# Fitting an antibody to basic phospholipase A2 3

A surface that mixes charged groups, oily side chains and exposed loop backbone poses a chemical problem: a binder must cover the nonpolar parts without cutting the polar ones off from water and leaving them unpaired. Here that surface belongs to basic phospholipase A2 3 from the krait Bungarus caeruleus, and the binder is an antibody Fv. All structures and binding effects are model predictions, so experiments might tell a different story.

Target sequence: NLQQFKNMIQCAGTRTWTAYINYGCYCGKGGSGTPVDKLDRCCYTHDHCYNQADSIPGCNPNIKTYSYTCTQPNITCTRTADACAKFLCDCDRTAAICFASAPYNINNIMISASNSCQ

Starting antibody: VH: QVQLQQSGPRLVRPSQTLSLTCAISGDSVSRKGLVWSWIRQSPSRGLEWLGRTIYTSQWRDDYAVSVKSRITVNPDTSRNQFTLQLNSVTPEDTALYYCARGGSKDYPGDYRFGYWGQGTLVTVSS VL: QSALTQPASVSGSPGQSITISCTGTSSDIGYYDLVSWYQQHPDKAPKVLLYEVTKRPSGVSSRFSGSKSGNTASLTISGLQAEDQADYHCSSLTDRKPTVFGGGTKLTVL

Numbering runs sequentially along each chain and follows no antibody scheme. Antibody residues are labelled heavy or light. Each mutant is built on, and compared with, the baseline, meaning the best design so far.

## The heavy-chain loops and the target's C-terminal stretch

Heavy Arg60Tyr replaces a CDR-H2 arginine that rests against target Ile111. Relative to the baseline, it leaves the predicted association about the same, and it is not kept. The tyrosine reaches target Ile111 and Ser114, and heavy Val35 and Arg52 meet target Met110, but heavy Ser57 loses a hydrogen bond and light Tyr31 leaves target Lys29. Gains and losses may cancel.

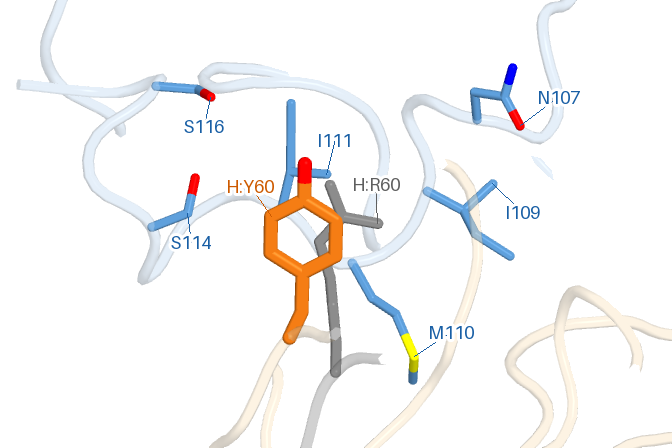
Heavy Arg60Tyr near target Ile111 and Ser114, with the old side chain in gray, the new one in orange and target residues in blue. Throughout, dashed lines are the polar contacts of just the one model drawn; some don't hold up in repeat predictions, and the text doesn't count them.

Heavy Gly109Phe adds a ring where CDR-H3 only grazes target Ile109 and Met110. Think of it as a predicted downgrade to binding, so glycine stays. The complex cannot be modelled reliably; perhaps the ring lacks room, or the loop needs a backbone shape that glycine adopts easily.

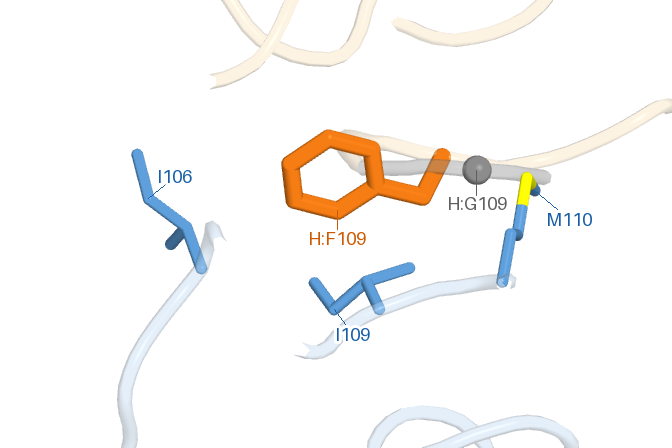
Heavy Gly109Phe with target Ile106, Ile109 and Met110.

Heavy Thr56Gly/Lys105Ala trims a threonine lying against target Asn107 and Ile109 and a lysine with no lasting contact. This variant gains a little predicted affinity and becomes the baseline. The glycine just brushes target Asn107, the alanine has no steady partner, and heavy Arg52 settles against target Met110. Shedding positive charge may suit a basic target, but neither mutation can take the credit alone.

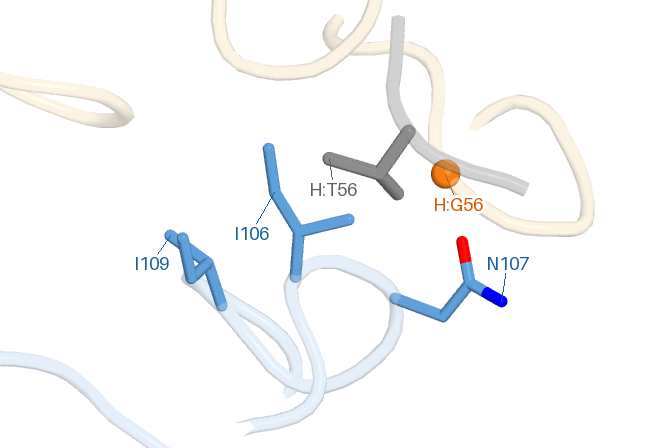
Heavy Thr56Gly with target Ile106, Asn107 and Ile109.

Heavy Pro108Ala removes a CDR-H3 proline that touches target Ile106 and Ile109. The change is predicted to help binding and is carried forward. Alanine sits against target Asn22 and Ile109, and heavy Tyr107 reaches target Thr18, while light Leu34 leaves target Ile21. Releasing proline's backbone constraint may let the loop settle differently.

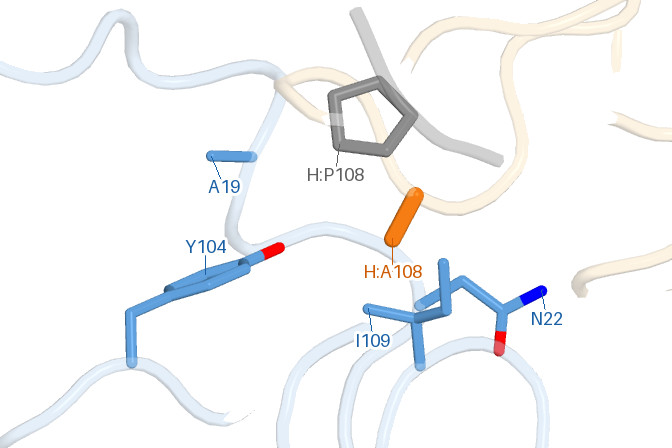
Heavy Pro108Ala with target Asn22 and Ile109, the old binder laid onto the new pose.

Heavy Lys32Ile/Arg60Val/Ala108Gln alters every heavy-chain binding loop. The lysine touches target Ile106 and hydrogen-bonds to Asn107; the arginine bonds to the backbone of target Asn107 and Ile109 and touches Ile111; the alanine meets target Asn22 and Ile109. From what the model says, the combination likely diminishes binding greatly, and it is dropped. No dependable structure emerges, though neither isoleucine nor valine could supply the old side-chain hydrogen bonds.

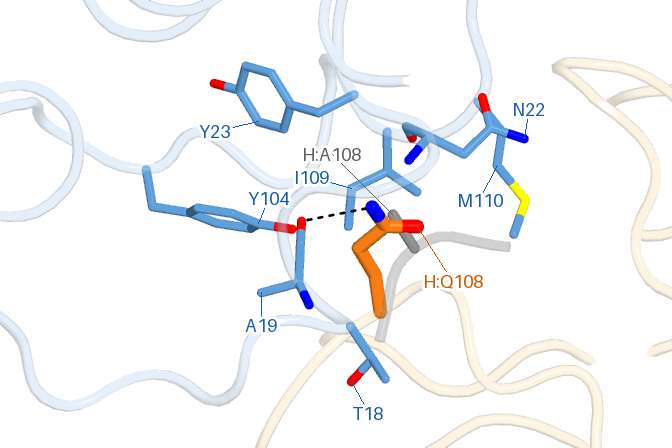
Heavy Ala108Gln with target Ala19, Asn22, Tyr104 and Ile109.

Heavy Ala105Tyr enlarges a residue that now skims target Ile106. It weakens the modelled association relative to the baseline, so alanine remains. The ring does lie against target Ile106, and contacts form elsewhere with target Ile21 and Lys29, but heavy Lys32 and Arg60 lose their hydrogen bonds to target Asn107. The added bulk may disturb more than it contributes.

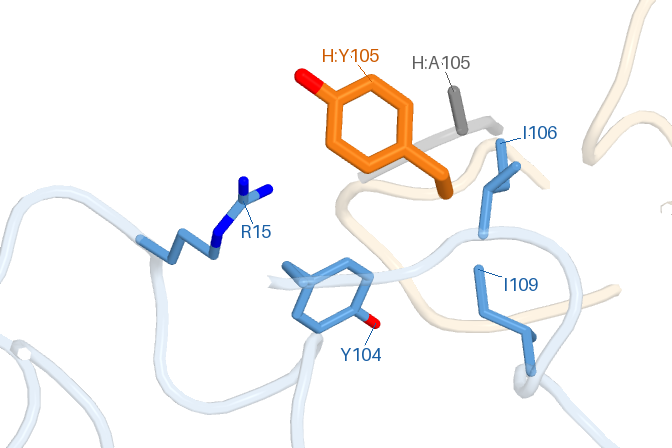
Heavy Ala105Tyr with target Tyr104, Ile106 and Ile109.

Heavy Ile54Val shortens a CDR-H2 side chain resting on target Ile109. Think of this as a large downgrade to predicted binding; isoleucine stays. With no trustworthy pose, the cause is uncertain, but valine may be too short to fill the space.

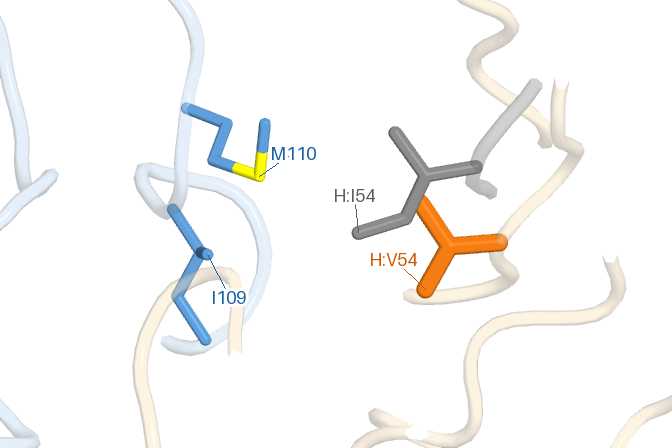
Heavy Ile54Val with target Ile109 and Met110.

Heavy Arg52Met/Ser57His/Asp106Tyr replaces an arginine against target Met110, a serine with a backbone hydrogen bond to target Asn107, and an aspartate grazing target Thr18 and Ala19. The variant loses a great deal of predicted affinity and is discarded. Its placement on the target is too uncertain to show which mutation is responsible.

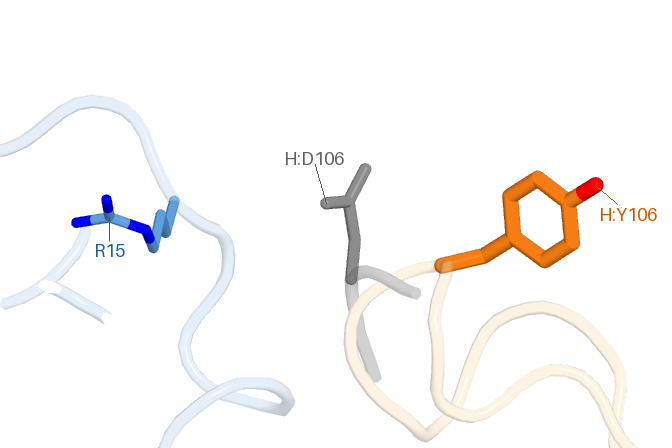
Heavy Asp106Tyr with target Arg15.

## CDR-H3 and the helix around target Thr18

Heavy Gly102Met/Ala108Pro/Phe113Leu changes a glycine and a phenylalanine that have no steady target contact, and restores proline where alanine meets target Asn22 and Ile109. The change helps predicted binding greatly and sets a new baseline.

The methionine brushes target Met110, while the leucine makes no lasting contact. Proline now lies against target Ala19 and Tyr104, different partners from its earlier ones. The backbone of heavy Gly109 bonds to target Thr18, and heavy Tyr111 and light Leu34 meet target Ile21. The mutations near the loop's ends may reseat CDR-H3, which would explain why proline fits here although alanine was preferred before. Their separate contributions are unknown.

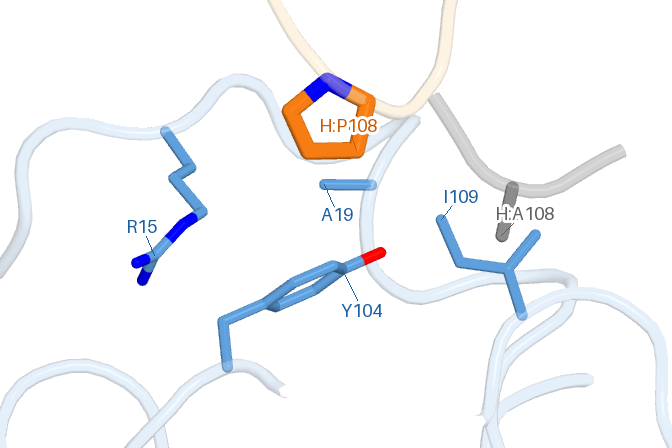
Heavy Ala108Pro with target Ala19 and Tyr104, the old binder laid onto the new pose.

Heavy Pro108Gln with light Tyr31Glu/Tyr32Met replaces that proline and two CDR-L1 rings, the first against target Lys29 and the second against target Leu2, Trp17 and Ile21. According to the model, this likely diminishes binding sharply, so the baseline stands. Glutamine hydrogen-bonds with target Thr16 and Thr18, glutamate forms a salt bridge to target Lys29, and methionine retains only target Ile21. Light Asp95 and Arg96 lose bonds to the target's backbone. New polar bonds must pay for displacing water, and may not make up for the lost nonpolar contact.

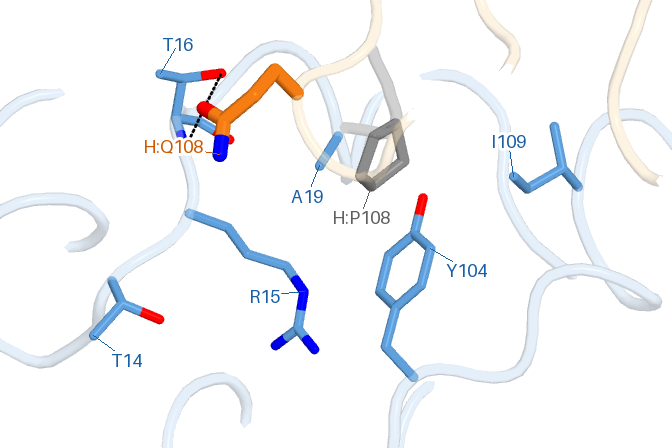
Heavy Pro108Gln with target Thr16, Ala19 and Tyr104.

## The heavy chain around target Met110 and Ile111

Heavy Arg60Tyr returns on the current baseline, where the arginine touches target Ile111 and bonds to the backbone of target Asn107 and Ile109. Relative to this baseline, it slightly strengthens the predicted association and is kept. Tyrosine again covers target Ile111 and Ser114. Heavy Arg52 now bonds to the backbone of target Met110, and heavy Ile54 leans on the same residue. Since the mutation was neutral earlier, its small benefit probably depends on how its neighbors sit.

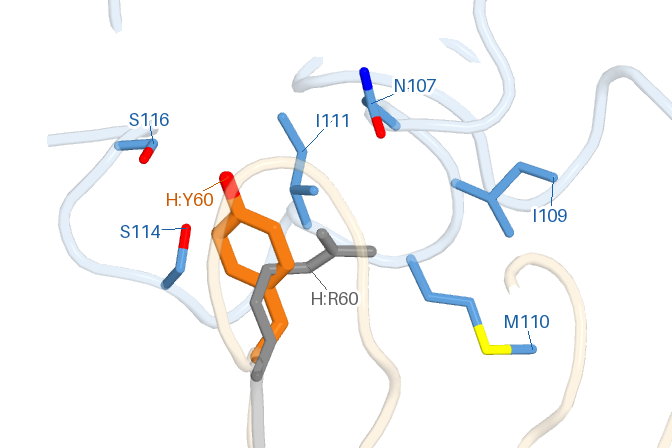
Heavy Arg60Tyr with target Met110, Ile111 and Ser114.

Heavy Tyr55Leu/Gly56Thr with light Pro98Leu changes a glycine that skims target Asn107 and two residues with no steady target partner. Think of the set as a major downgrade to computed binding; it is not retained. Threonine regains target Asn107 and Ile109, but heavy Arg52 lets go of target Met110 and heavy Lys32 leaves target Ile106. The tyrosine and proline may support loop shape, or the threonine may shift CDR-H2.

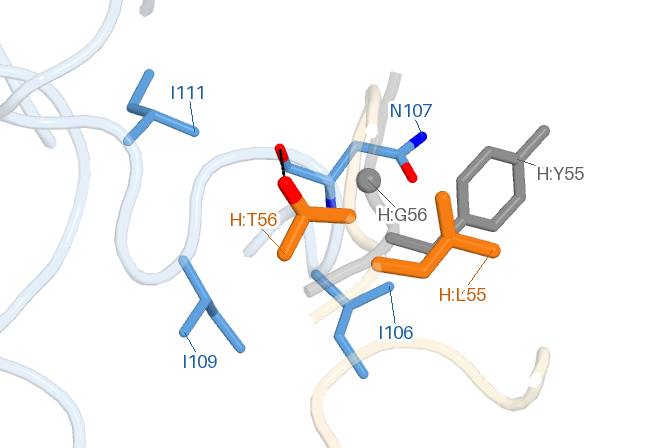
Heavy Tyr55Leu/Gly56Thr with target Ile106, Asn107 and Ile109.

Heavy Val35Thr swaps a methyl group for a hydroxyl in a CDR-H1 residue that contacts target Met110. The variant suffers a large loss of predicted affinity, and valine stays. No reliable pose is available, but the two side chains are so close in size that polarity is the likely problem.

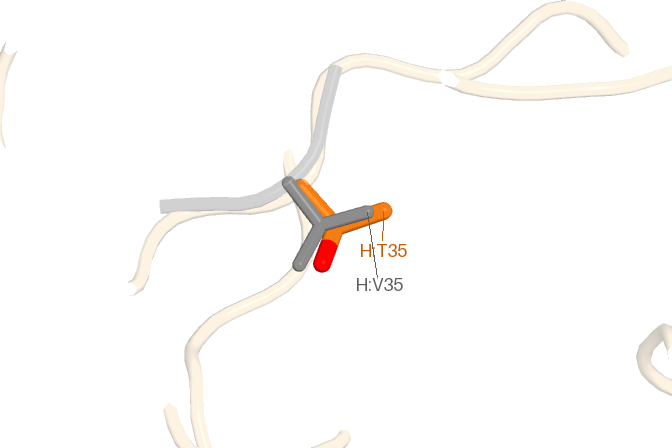
Heavy Val35Thr, the old binder laid onto the new pose, with no target residue close enough to draw.

## The light-chain loops and their heavy-chain neighbors

Heavy Ile54Val/Tyr107Glu with light Tyr31Leu changes residues that respectively rest on target Met110, graze target Thr18 and lie along target Lys29. The model suggests that this greatly diminishes binding, and it is set aside. Leucine keeps the lysine contact, but valine only skims target Ile109 and Met110, and glutamate finds no steady partner. Heavy Arg52 and Met102 also lose their packing on target Met110. Given its earlier result alone, the valine is a plausible cause.

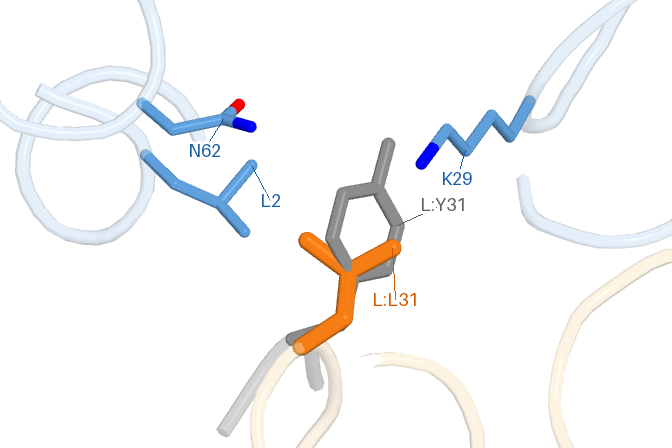
Light Tyr31Leu with target Leu2, Lys29 and Asn62.

Heavy Pro108Val with light Tyr31Ala replaces the proline against target Ala19 and Tyr104 and the ring against target Lys29. The pair greatly weakens the predicted association relative to the baseline and is dropped. Valine keeps proline's partners, whereas alanine leaves the lysine and merely brushes target Leu2 and Lys6. Heavy Tyr111 loses its bond to target Thr18, and light Tyr32 leaves target Ile21. Either the missing ring or a looser CDR-H3 could be responsible.

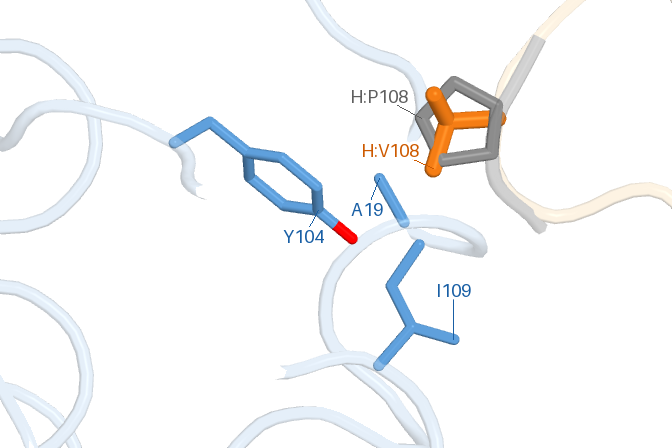
Heavy Pro108Val with target Ala19, Tyr104 and Ile109.

Heavy Val35Gln/Ser57Gly alters the valine against target Met110 and a serine now only just reaching target Asn107. Think of it as a steep downgrade to predicted binding, which leaves the baseline unchanged. The complex has no convincing arrangement. The glycine may contribute, but glutamine, like threonine before it, brings polarity to an apparently nonpolar spot.

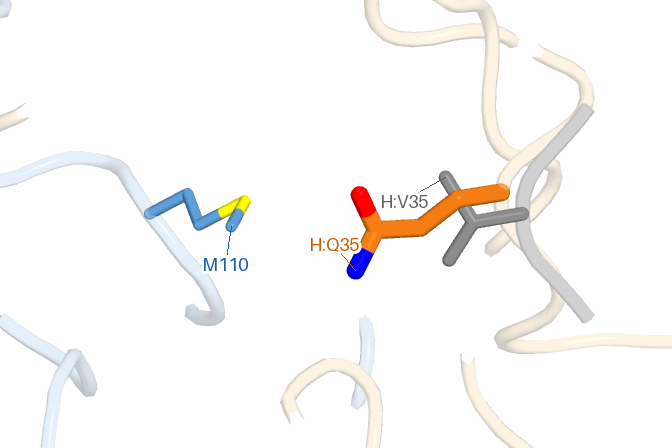
Heavy Val35Gln with target Met110, the old binder laid onto the new pose.

Light Asp95Lys reverses the charge of a CDR-L3 residue lying against target Lys29. This variant loses predicted affinity, so aspartate stays. The new lysine still touches target Lys29, bringing like charges together, and heavy Tyr111 loses its bonds to target Thr18 and Asn22. Repulsion probably shifts the fit beyond the mutated site.

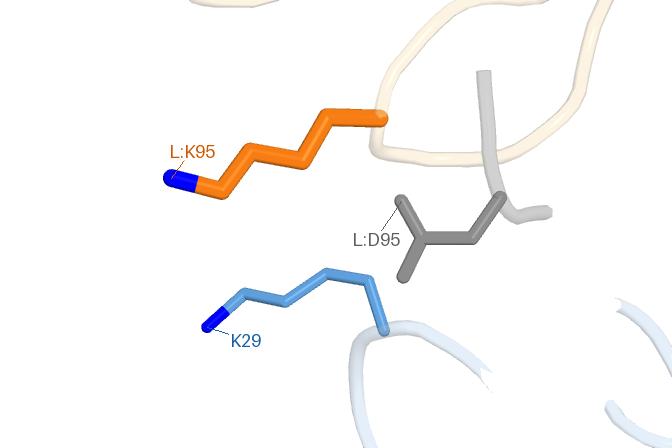
Light Asp95Lys with target Lys29, the old binder laid onto the new pose.

Heavy Arg52Met with light Tyr32Phe replaces an arginine that touches target Met110 and bonds to its backbone, and a tyrosine against target Ile21. The change badly hurts modelled binding and is not kept. Phenylalanine preserves the ring's contact, but methionine hardly reaches target Met110, and heavy Val35, Ile54 and Met102 lose their hold on it too. The arginine may organize this cluster, although the missing tyrosine hydroxyl could also matter.

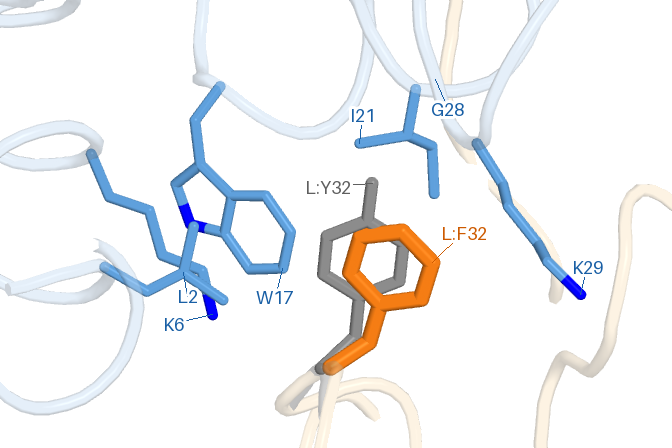
Light Tyr32Phe with target Leu2, Trp17 and Ile21.

Heavy Tyr107Glu with light Tyr31Ala/Leu93Ile changes residues that respectively skim target Thr18, rest on target Lys29 and graze target Asn22. From what the model says, this likely diminishes binding, and the baseline holds. Glutamate has no lasting contact, alanine only brushes target Leu2 and Lys6, and isoleucine just reaches target Ile21. Heavy Met102 leaves target Met110, heavy Tyr111 loses its bond to target Thr18, and light Tyr32 leaves target Ile21. The same losses accompanied light Tyr31Ala before, which implicates it without isolating it.

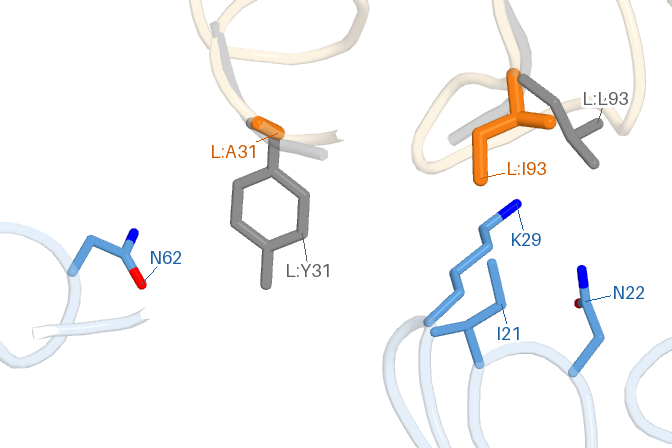
Light Tyr31Ala/Leu93Ile with target Ile21, Asn22 and Lys29.

## The whole interface

The best design carries heavy Thr56Gly/Arg60Tyr/Gly102Met/Lys105Ala/Phe113Leu, with heavy Pro108 restored and the light chain unchanged. It is predicted to bind far better than the starting antibody, and its interface is modelled with confidence.

Final antibody: VH: QVQLQQSGPRLVRPSQTLSLTCAISGDSVSRKGLVWSWIRQSPSRGLEWLGRTIYGSQWYDDYAVSVKSRITVNPDTSRNQFTLQLNSVTPEDTALYYCARMGSADYPGDYRLGYWGQGTLVTVSS VL: QSALTQPASVSGSPGQSITISCTGTSSDIGYYDLVSWYQQHPDKAPKVLLYEVTKRPSGVSSRFSGSKSGNTASLTISGLQAEDQADYHCSSLTDRKPTVFGGGTKLTVL

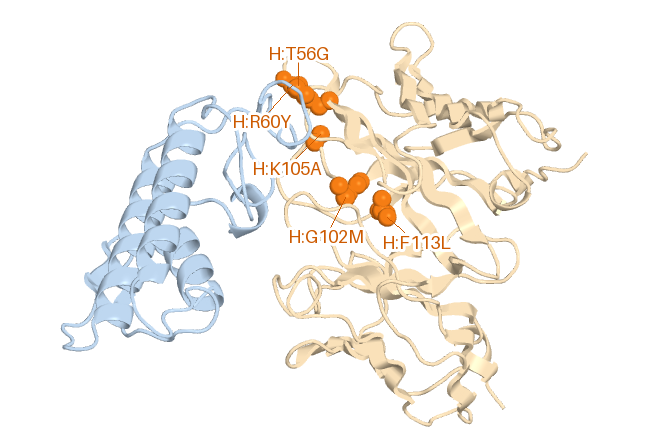
The final complex, with the target in pale blue, the antibody in pale orange and side chains that differ from the start as orange spheres.

The predictions favor a close, largely nonpolar enclosure for target Met110, formed by heavy Val35, Ile54, Met102 and Tyr111, with heavy Arg52 bonding to its backbone. Alongside, heavy Lys32 supplies a hydrogen bond to target Asn107, and the ring of heavy Tyr60 on target Ile111 and Ser114 offers a slight advantage in this setting. Small residues appear to suit heavy positions 56 and 105.

In CDR-H3, they favor heavy Met102, Pro108 and Leu113 as a set, with proline against target Ala19 and Tyr104, and heavy Gly109 and Tyr111 bonding to target Thr18. On the light chain, they favor keeping the nonpolar surfaces of light Tyr32 and Leu34 on target Ile21, the salt bridge from light Asp33 to target Lys6, and aromatic light Tyr31 and acidic light Asp95 beside target Lys29. Light Arg96 bonds to the backbone of that lysine's loop. Of these light-chain residues, only Asp95 is tested alone.

The predictions argue against polarity at heavy 35, a shorter side chain at heavy 54, large rings at heavy 105 or 109, and positive charge at light 95. Across this site, they tend to favor preserving the existing packing over trading it for new hydrogen bonds or salt bridges.